Binding a homeobox domain with a nanobody, swap by swap

The target is a homeobox domain-containing protein from Fungi incertae sedis, and the binder is a nanobody; residues are numbered sequentially along each chain as shown.

Target sequence (possibly one domain of the protein): RPKRKRITPDQLHILTELFQQTDTPNHDLREKIAKKLNMTNREVQVWFQNRRAKVNRLRLQQQQQQQ

Starting nanobody sequence: QVQLAESGGGLVQPGGSLRLSCSASGGAFGSFFFGWYRQAPGKQRELVASIFSGDVVVTNYADSVKGRFTISRDNVEKRVYLEMNNLKPEDTAVYYCNALRGSKEYWGQGTQVTVSS

The two are predicted to dock like this:
Amino acid sequence: RPKRKRITPDQLHILTELFQQTDTPNHDLREKIAKKLNMTNREVQVWFQNRRAKVNRLRLQQQQQQQ
Amino acid sequence: QVQLAESGGGLVQPGGSLRLSCSASGGAFGSFFFGWYRQAPGKQRELVASIFSGDVVVTNYADSVKGRFTISRDNVEKRVYLEMNNLKPEDTAVYYCNALRGSKEYWGQGTQVTVSS
Repeated sequence: RPKRKRITPDQLHILTELFQQTDTPNHDLREKIAKKLNMTNREVQVWFQNRRAKVNRLRLQQQQQQQ
Repeated sequence: QVQLAESGGGLVQPGGSLRLSCSASGGAFGSFFFGWYRQAPGKQRELVASIFSGDVVVTNYADSVKGRFTISRDNVEKRVYLEMNNLKPEDTAVYYCNALRGSKEYWGQGTQVTVSS
């Protein structure tokens, strides 16, 4: 069972850059990202899910301000 | 499309050194997540080292090669390098250059590294 850990600033920077390239990586792409970042597939999946939710929340706030 | 080509493999004695080079052509070089993988006979392909180069350069290494291998990149020449020092017989494998950009993954053809007396 992998040890619980936080995403490092370096990992966060890379994930943020990768998100700009693709926001919904499939299982295979997540596995490849995870290996290069020394993360699990699940950790990458959760990070992308949370990032998409944040972006959607900001988009909805902008739509409400323009009405 | 990005094409990757490896070079620099060969036969070397234990304790020796090699420098692998991976050239990237046919596309933008920046913001790629590069890696070196290796596959020994009868084993699964494994990540050896990775390098991401956006605003910040970040590297990562497999535990078995830390302190002995160094991954680097040259943006002018559009190359990624793997400097391998203090080579051991267990480092014998075909080494592959790999790159991720967006949803696309690219592989080179591989270069053989053999560490033997």

All structures and outcomes below are computational predictions, the outcomes computed from scores of the modelled interface, and none has been measured by experiment.

1. The first incumbent is the starting design. In its CDR3, Ser103 only grazes the target's Leu29. What happens if S103N puts a larger, still polar side chain there? The modelled interface holds level, and the incumbent stays. Asn103 grazes the target's Thr22 as well as Leu29, but neither contact is substantial. Exchanging one small polar residue for another at the rim probably changes too little to matter.

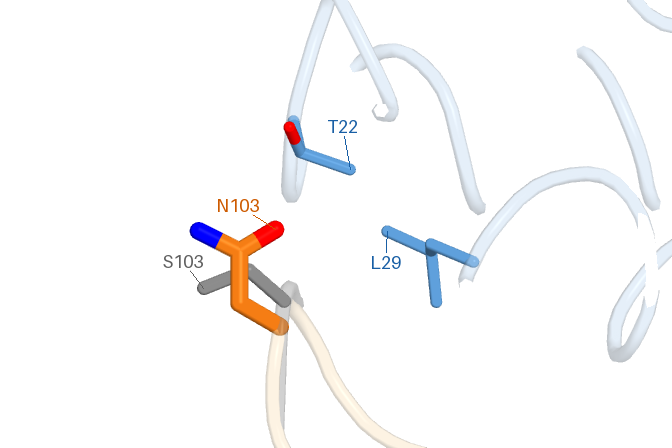
S103N in close-up, with the old side chain gray, the new one orange and the target's Thr22 and Leu29 blue. Dashes in these pictures mark polar contacts in a single prediction; some don't hold up in repeat predictions, and the text doesn't count them.

2. Now take three swaps at once: S50A and F52K in CDR2, and R101K in CDR3. In the incumbent, the side chain of Ser50 hydrogen-bonds to the backbone of the target's Lys36 and packs against that residue. Phe52 packs on the target's Ile14 and Glu17, while Arg101 lightly touches its Gln21. Can the interface absorb all three? On balance it can: the modelled interaction is neither stronger nor weaker, and the incumbent stays. Ala50 keeps the packing but loses the hydrogen bond. Lys52 still packs on Ile14 and forms a salt bridge with Glu17, as opposite charges can. Lys101 touches Gln21 much as Arg101 did. Gains and losses may offset one another, but the trio cannot show what each swap contributes.

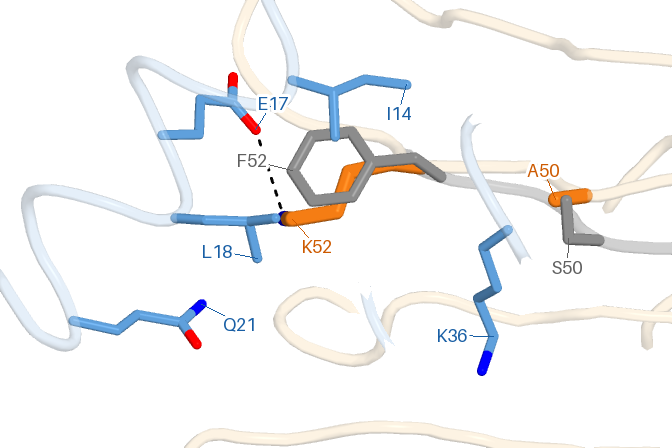
S50A and F52K in close-up, with the target's Ile14, Glu17, Leu18, Gln21 and Lys36.

3. Asn98, in the binder's CDR3, hydrogen-bonds to the target's Lys36. Would a negative charge serve better there, as in N98E? The modelled interface improves, and N98E is carried forward into a new incumbent. Glu98 forms a salt bridge with Lys36, and the binder's Phe33 now also packs on the target's Leu18. Some contacts disappear from the model, among them the backbone hydrogen bond from the binder's Ser31 to the target's Gln21. The likely reason for the net gain is charge: an acidic side chain complements a lysine more fully than a neutral amide does.

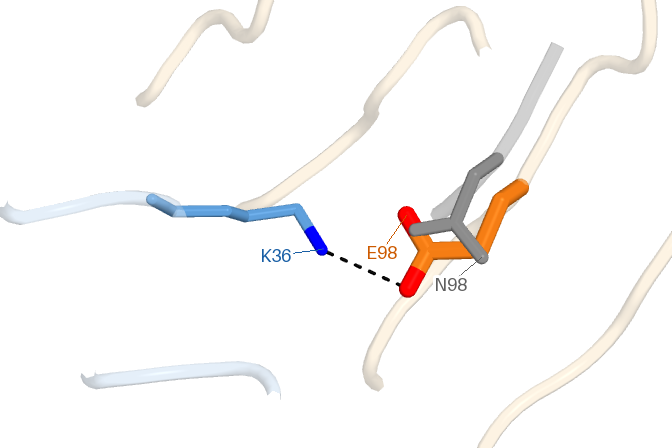
N98E in close-up, with the target's Lys36.

4. Phe34 sits in CDR1 and makes only slight contact with the target's Lys36. If it does so little at the surface, can F34M replace it with a flexible, non-aromatic side chain? The modelled interaction gets weaker, and the incumbent stays. The model gives no dependable placement for the variant, so Met34 has no contacts that can be read. The light touch of Phe34 does not explain the loss.

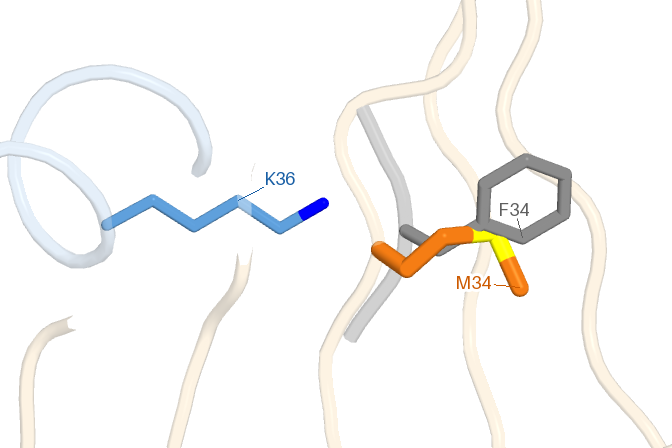
F34M in close-up, with the target's Lys36.

5. Consider F32Q and F33Y in CDR1 together with S50F in CDR2. Phe32 brushes the target's Glu17 and Gln21. Phe33 packs on its Ile14, Leu18, Lys36 and Leu37, and Ser50 packs on Lys36. Does this redistribution of aromatic and polar groups suit the site? The modelled interface deteriorates sharply, and the incumbent stays. No trustworthy arrangement emerges for the three new side chains. One possible cause is the bulk of Phe50 where a small serine sat, but the swaps arrive together and the blame cannot be assigned.

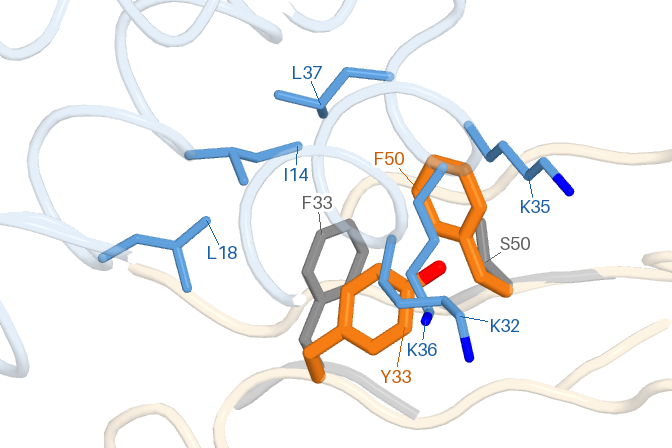
F33Y and S50F in close-up, the variant laid onto the earlier design's pose, with the target's Ile14, Leu18, Lys32, Lys35, Lys36 and Leu37.

6. Two glycines come next, with G35I in CDR1 and G102M in CDR3. Gly35 lies lightly against the target's Lys36, and the backbone of Gly102 hydrogen-bonds to its Gln21. Is there room for a large nonpolar side chain at both places? The modelled interaction becomes far weaker, and the incumbent stays. The variant's pose is too uncertain to say which contacts survive. Glycine has no side chain, so added bulk may be the problem, though the pair does not reveal at which position.

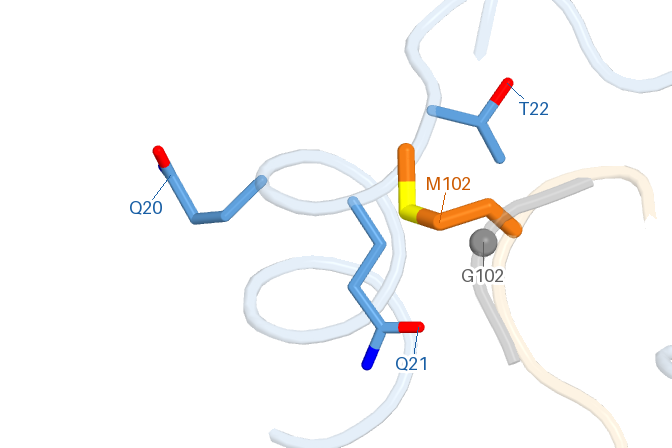
G102M in close-up, the variant laid onto the earlier design's pose, with the target's Gln20, Gln21 and Thr22.

7. What if the binder offers a larger aromatic ring, a positive charge and a greasy side chain all at once? The swaps are F33W in CDR1, F52R in CDR2 and S103I in CDR3. Phe33 packs on the target's Ile14, Leu18, Lys36 and Leu37, Phe52 on its His13, Ile14 and Glu17, and Ser103 grazes its Thr22 and Leu29. The outcome is a large deterioration of the modelled interface, and the incumbent stays. None of the new side chains can be placed reliably. Trp33 may be too big for the space Phe33 fills, but the other two swaps could equally be involved.

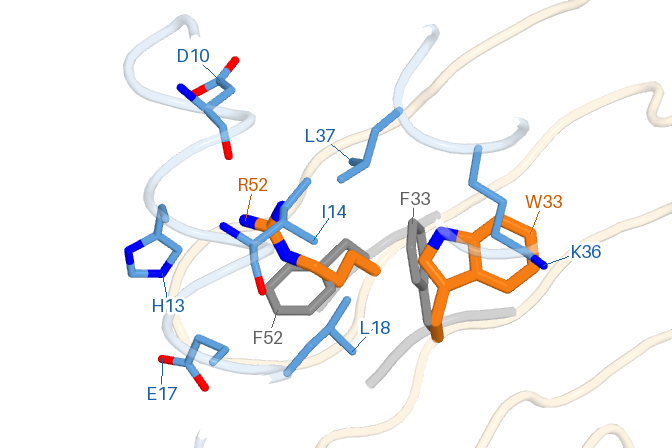
F33W and F52R in close-up, the variant laid onto the earlier design's pose, with the target's Asp10, His13, Ile14, Glu17, Leu18, Lys36 and Leu37.

8. Asp55, in CDR2, packs on the target's His13 but also lies near its Glu17, a residue of the same charge. D55H would remove that clash of charges, and here it comes with G35D in CDR1, where Gly35 barely meets the target's Lys36. Does the pair help? The modelled interaction is much weaker, and the incumbent stays. The variant's placement is unreliable, so no new contacts can be described. Relieving the repulsion at position 55 is evidently not enough in this company; a side chain at position 35 may cost more, but that remains a guess.

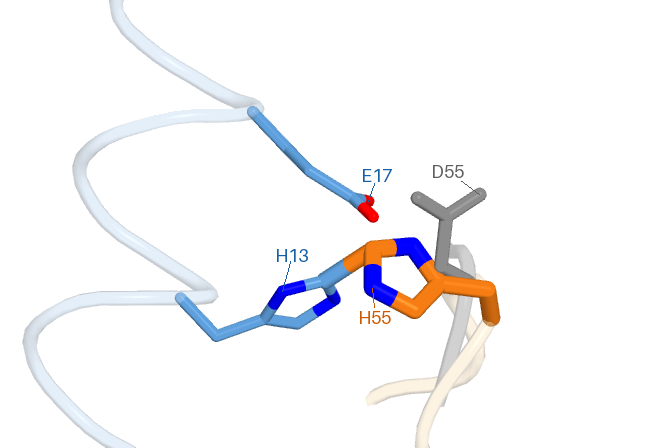
D55H in close-up, with the target's His13 and Glu17.

9. How much aromatic surface can the binder give up? Here F32A and G35T change CDR1 while F52I changes CDR2. Phe32 touches the target's Glu17 and Gln21 lightly, Gly35 does the same to Lys36, and Phe52 packs on His13, Ile14 and Glu17. The modelled interface deteriorates heavily, and the incumbent stays. Again the model commits to no clear pose. Two aromatic rings are lost and a glycine is filled in, and any of these could contribute.

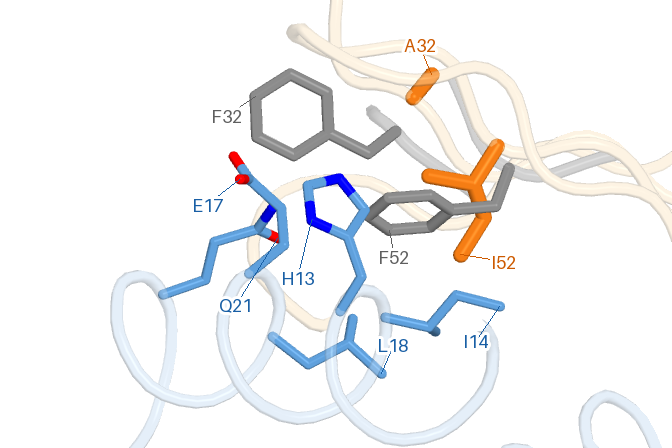
F32A and F52I in close-up, with the target's His13, Ile14, Glu17, Leu18 and Gln21.

10. Gly54, in CDR2, makes no lasting contact with the target. Could G54N reach across and find one? The modelled interface is essentially unchanged, and the incumbent stays. Asn54 brushes the target's His13 and Glu17. Elsewhere, the binder's Ser31 regains its backbone hydrogen bond to Gln21, Ser50 regains its bond to the backbone of Lys36, and Asp55 no longer sits close to Glu17. These look favourable, yet the prediction does not move, and the contacts do not say why.

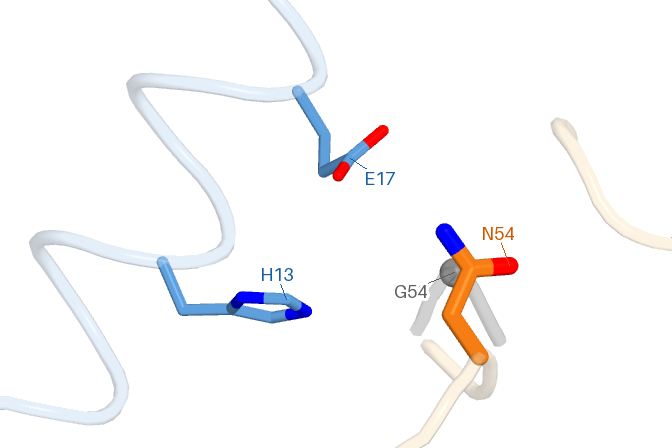
G54N in close-up, with the target's His13 and Glu17.

11. The target's Glu17 is negative, so what should face it? This step pairs S31K in CDR1 with D55G in CDR2. In the incumbent, Ser31 has no steady contact, while Asp55 packs on the target's His13 and lies near the like-charged Glu17. The modelled interaction gets stronger, and both swaps are carried forward. Lys31 forms a salt bridge with Glu17, and its backbone hydrogen-bonds to Gln21. Gly55 touches nothing steadily. Charge offers a plausible reason, with a positive group gained near Glu17 and a negative one removed, but the two effects are not separated.

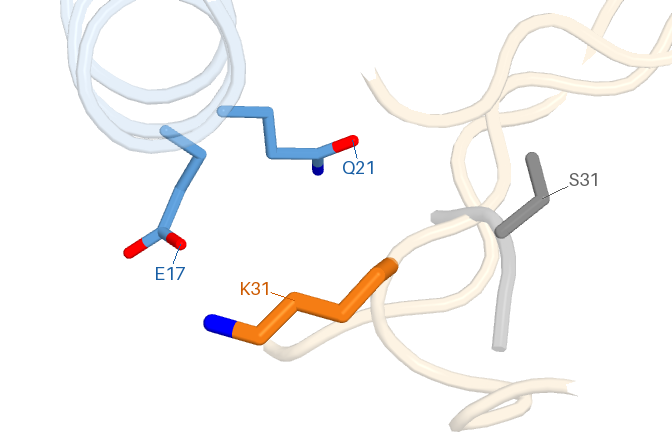
S31K in close-up, with the target's Glu17 and Gln21.

12. Can CDR1 and CDR2 be adjusted again? The swaps are F32M, F52Y and V56E. Phe32 has no steady contact in the incumbent, Phe52 packs on the target's Ile14 and Glu17, and Val56 packs on its His13. The modelled interface improves, and all three swaps are carried forward. Met32 has no steady contact either, Tyr52 packs on the same two residues as before, and Glu56 lets go of His13. Tyrosine keeps the aromatic ring, which fits the preserved packing, but the listed contacts do not account for the gain.

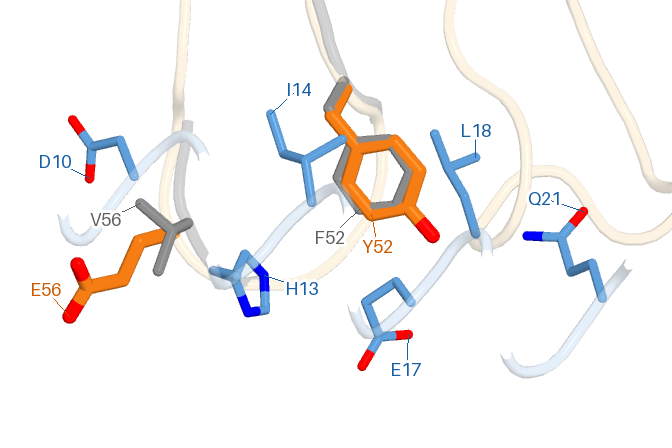
F52Y and V56E in close-up, with the target's Asp10, His13, Ile14, Glu17, Leu18 and Gln21.

13. Glu98, in CDR3, holds a salt bridge with the target's Lys36. Would E98H, with a ring that can both pack and hydrogen-bond, do as well? The modelled interaction is far weaker, and the incumbent stays. His98 does hydrogen-bond to Lys36 and packs on the target's Lys32, so contact is not what is missing. The likelier loss is the negative charge, which histidine cannot supply beside these lysines.

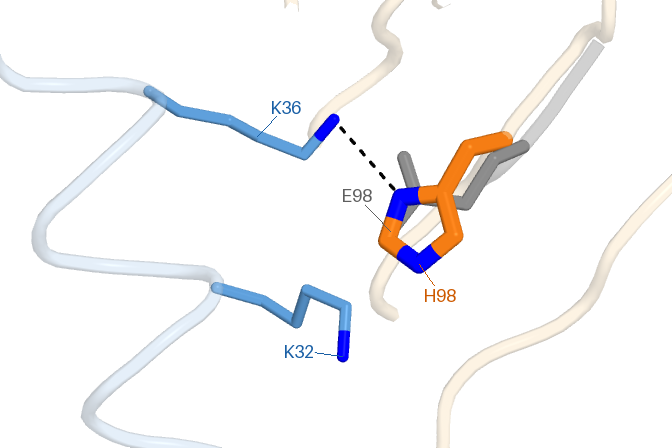
E98H in close-up, with the target's Lys32 and Lys36.

14. Return to CDR1 with K31H and F33W together. The backbone of Lys31 hydrogen-bonds to the target's Gln21; its earlier salt bridge with Glu17 is not seen in the incumbent's present model. Phe33 packs on the target's Ile14, Leu18, Lys36 and Leu37. Are two ring-bearing side chains an advantage here? The modelled interface deteriorates greatly, and the incumbent stays. No pose is secure enough to show what His31 or Trp33 touches. Tryptophan's extra size is one possible cause, but the pair leaves the question open.

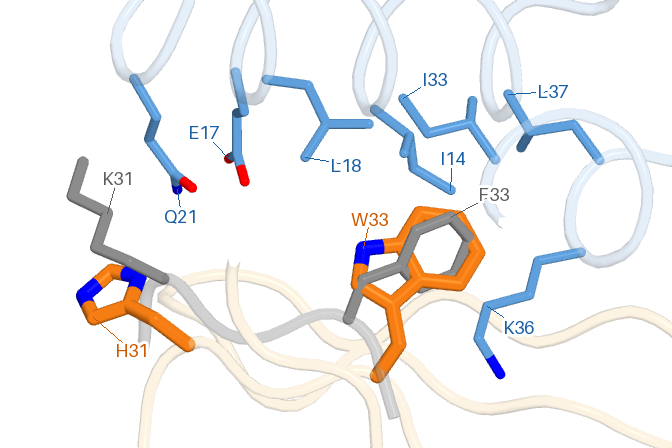
K31H and F33W in close-up, with the target's Ile14, Glu17, Leu18, Gln21, Ile33, Lys36 and Leu37.

15. Can new contacts at one edge pay for changes in the middle? F33L alters CDR1, E56R alters CDR2 and E98N alters CDR3. Phe33 packs on the target's Ile14, Leu18, Lys36 and Leu37, Glu56 has no steady contact, and Glu98 forms the salt bridge with Lys36. The modelled interaction becomes far weaker, and the incumbent stays. Arg56 gains a good deal: a salt bridge with the target's Asp10, a hydrogen bond to the backbone of Pro9, and packing on His13. Yet Leu33 packs only on Ile14 and Lys36, and Asn98 keeps just a hydrogen bond to Lys36. Less nonpolar packing and a lost negative charge probably outweigh the gains, though their shares are unknown.

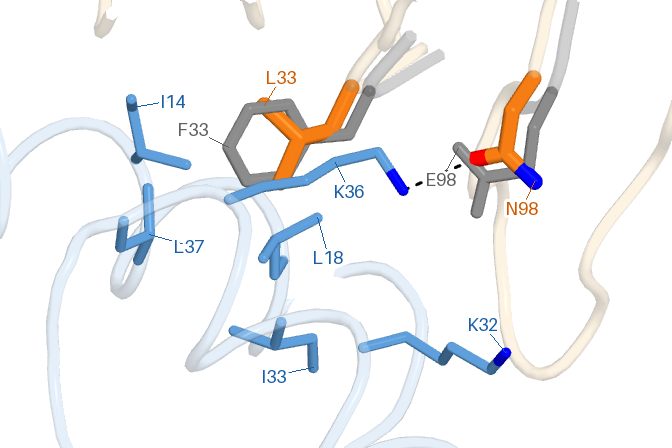
F33L and E98N in close-up, with the target's Ile14, Leu18, Lys32, Ile33, Lys36 and Leu37.

16. What does F33L do by itself? Phe33 is the same CDR1 residue, packed on the target's Ile14, Leu18, Lys36 and Leu37. The modelled interface deteriorates, plainly but less than in the most severe cases, and the incumbent stays. Leu33 packs only on Lys36, and the binder's Leu100 loses its own packing on that lysine. Leucine is smaller and has no aromatic ring, so it probably covers less of the target's nonpolar surface.

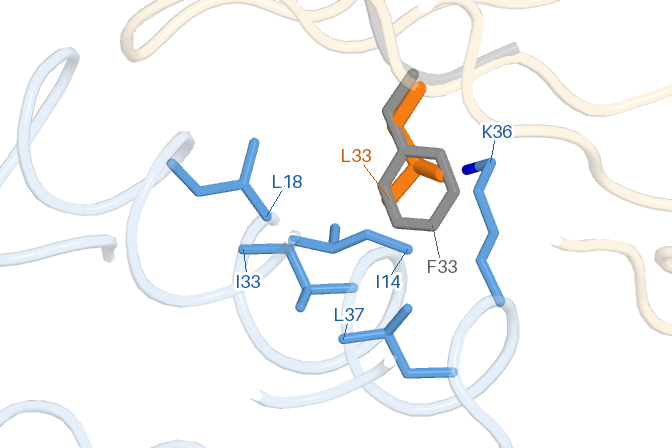
F33L in close-up, with the target's Ile14, Leu18, Ile33, Lys36 and Leu37.

17. Next come G35F in CDR1 and V58P in CDR2. Gly35 lies lightly against the target's Lys36, while Val58 packs on its Asp10 and Ile14. Will the site take a bulky ring and a rigid proline? The modelled interaction weakens drastically, and the incumbent stays. The variant cannot be positioned with confidence. The size of Phe35 and the stiffness of Pro58 are both reasonable suspects, and nothing here separates them.

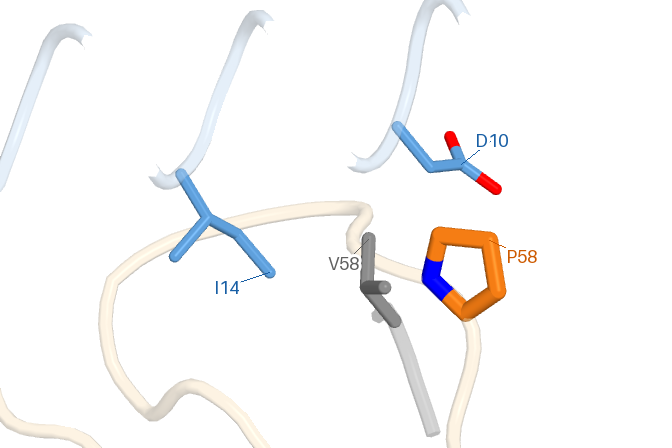
V58P in close-up, the variant laid onto the earlier design's pose, with the target's Asp10 and Ile14.

18. If large side chains at position 35 raise doubts, what about a very small one? G35S stands alone, replacing the CDR1 glycine that lightly touches the target's Lys36. The modelled interface deteriorates severely, and the incumbent stays. Ser35 actually gains a hydrogen bond to Lys36, and the binder's Tyr52 gains one to Glu17. Meanwhile the binder's Leu47 no longer packs on Lys36, and Leu100 no longer packs on Ile33. Even a small side chain may take up space that the surrounding contacts need.

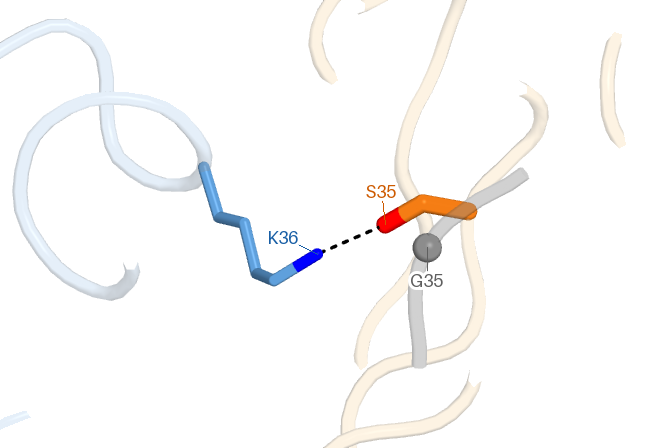
G35S in close-up, with the target's Lys36.

19. Here Y52H in CDR2 joins E98P and G102Y in CDR3. Tyr52 packs on the target's Ile14 and Glu17, Glu98 forms a salt bridge with Lys36, and the backbone of Gly102 hydrogen-bonds to Gln21. Can the interface bear all three changes? The modelled interaction is far weaker, and the incumbent stays. The new side chains have no reliable placement. Proline cannot carry the negative charge of Glu98, which is a probable part of the loss, but not demonstrably all of it.

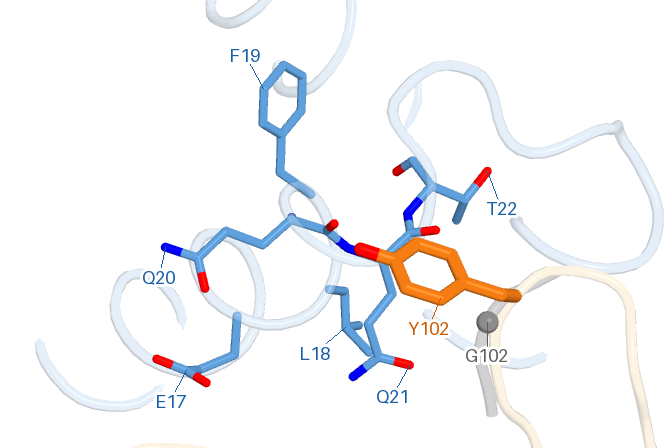
G102Y in close-up, the variant laid onto the earlier design's pose, with the target's Glu17, Leu18, Phe19, Gln20, Gln21 and Thr22.

The best design overall is therefore the incumbent from step 12, which carries N98E, S31K, D55G, F32M, F52Y and V56E. Its modelled interface is far better than that of the starting design.

Final nanobody sequence: QVQLAESGGGLVQPGGSLRLSCSASGGAFGKMFFGWYRQAPGKQRELVASIYSGGEVVTNYADSVKGRFTISRDNVEKRVYLEMNNLKPEDTAVYYCEALRGSKEYWGQGTQVTVSS

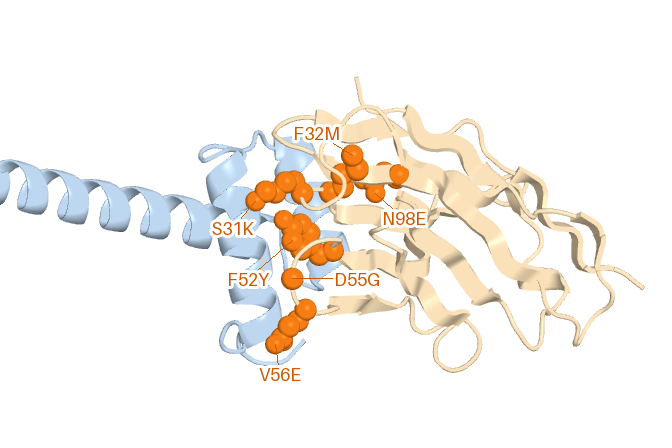
The whole final complex, with the target pale blue, the binder pale orange, and the side chains that differ from the start shown as orange spheres.

What does this target want from a binder? The predictions favor a negative charge at binder position 98, facing the target's Lys36. Glutamate improves on asparagine there, and histidine alone costs a great deal even though it still makes contact. Glu105, never varied, forms a similar salt bridge with the target's Lys32.

They also favor phenylalanine at position 33, packed over the target's Ile14, Leu18, Lys36 and Leu37. Leucine alone is worse; tyrosine and tryptophan appear only in losing combinations, so their own effects are unsettled. Leu100, also never varied, adds nonpolar packing on the target's Leu29, Ile33 and neighbouring lysines.

Position 35 is best left as glycine: serine alone does serious harm, and every larger side chain tried there sits in a failing combination. Phe34 also seems worth keeping, although its contacts do not show why. Gly102 and Val58 are sensible to preserve, with less certainty, because their replacements were never tested alone.

Near the target's Glu17, the predictions lean towards a lysine at position 31 and no acid at position 55, though that evidence comes from a pair. At position 52 an aromatic side chain that packs on Ile14 and Glu17 looks suitable; tyrosine belongs to an improving trio, while lysine belongs to one that breaks even. Glu56 shares in the same improvement without a contact to explain it. Positions 54 and 103 tolerate asparagine without gain.

Above all, a new contact is not a gain in itself. His98 and Ser35 both form hydrogen bonds to the target's Lys36, and both designs are predicted to be far worse. What the predictions favor is matching charge at the lysines, keeping the aromatic packing over the nonpolar patch, and leaving the tight glycine position empty.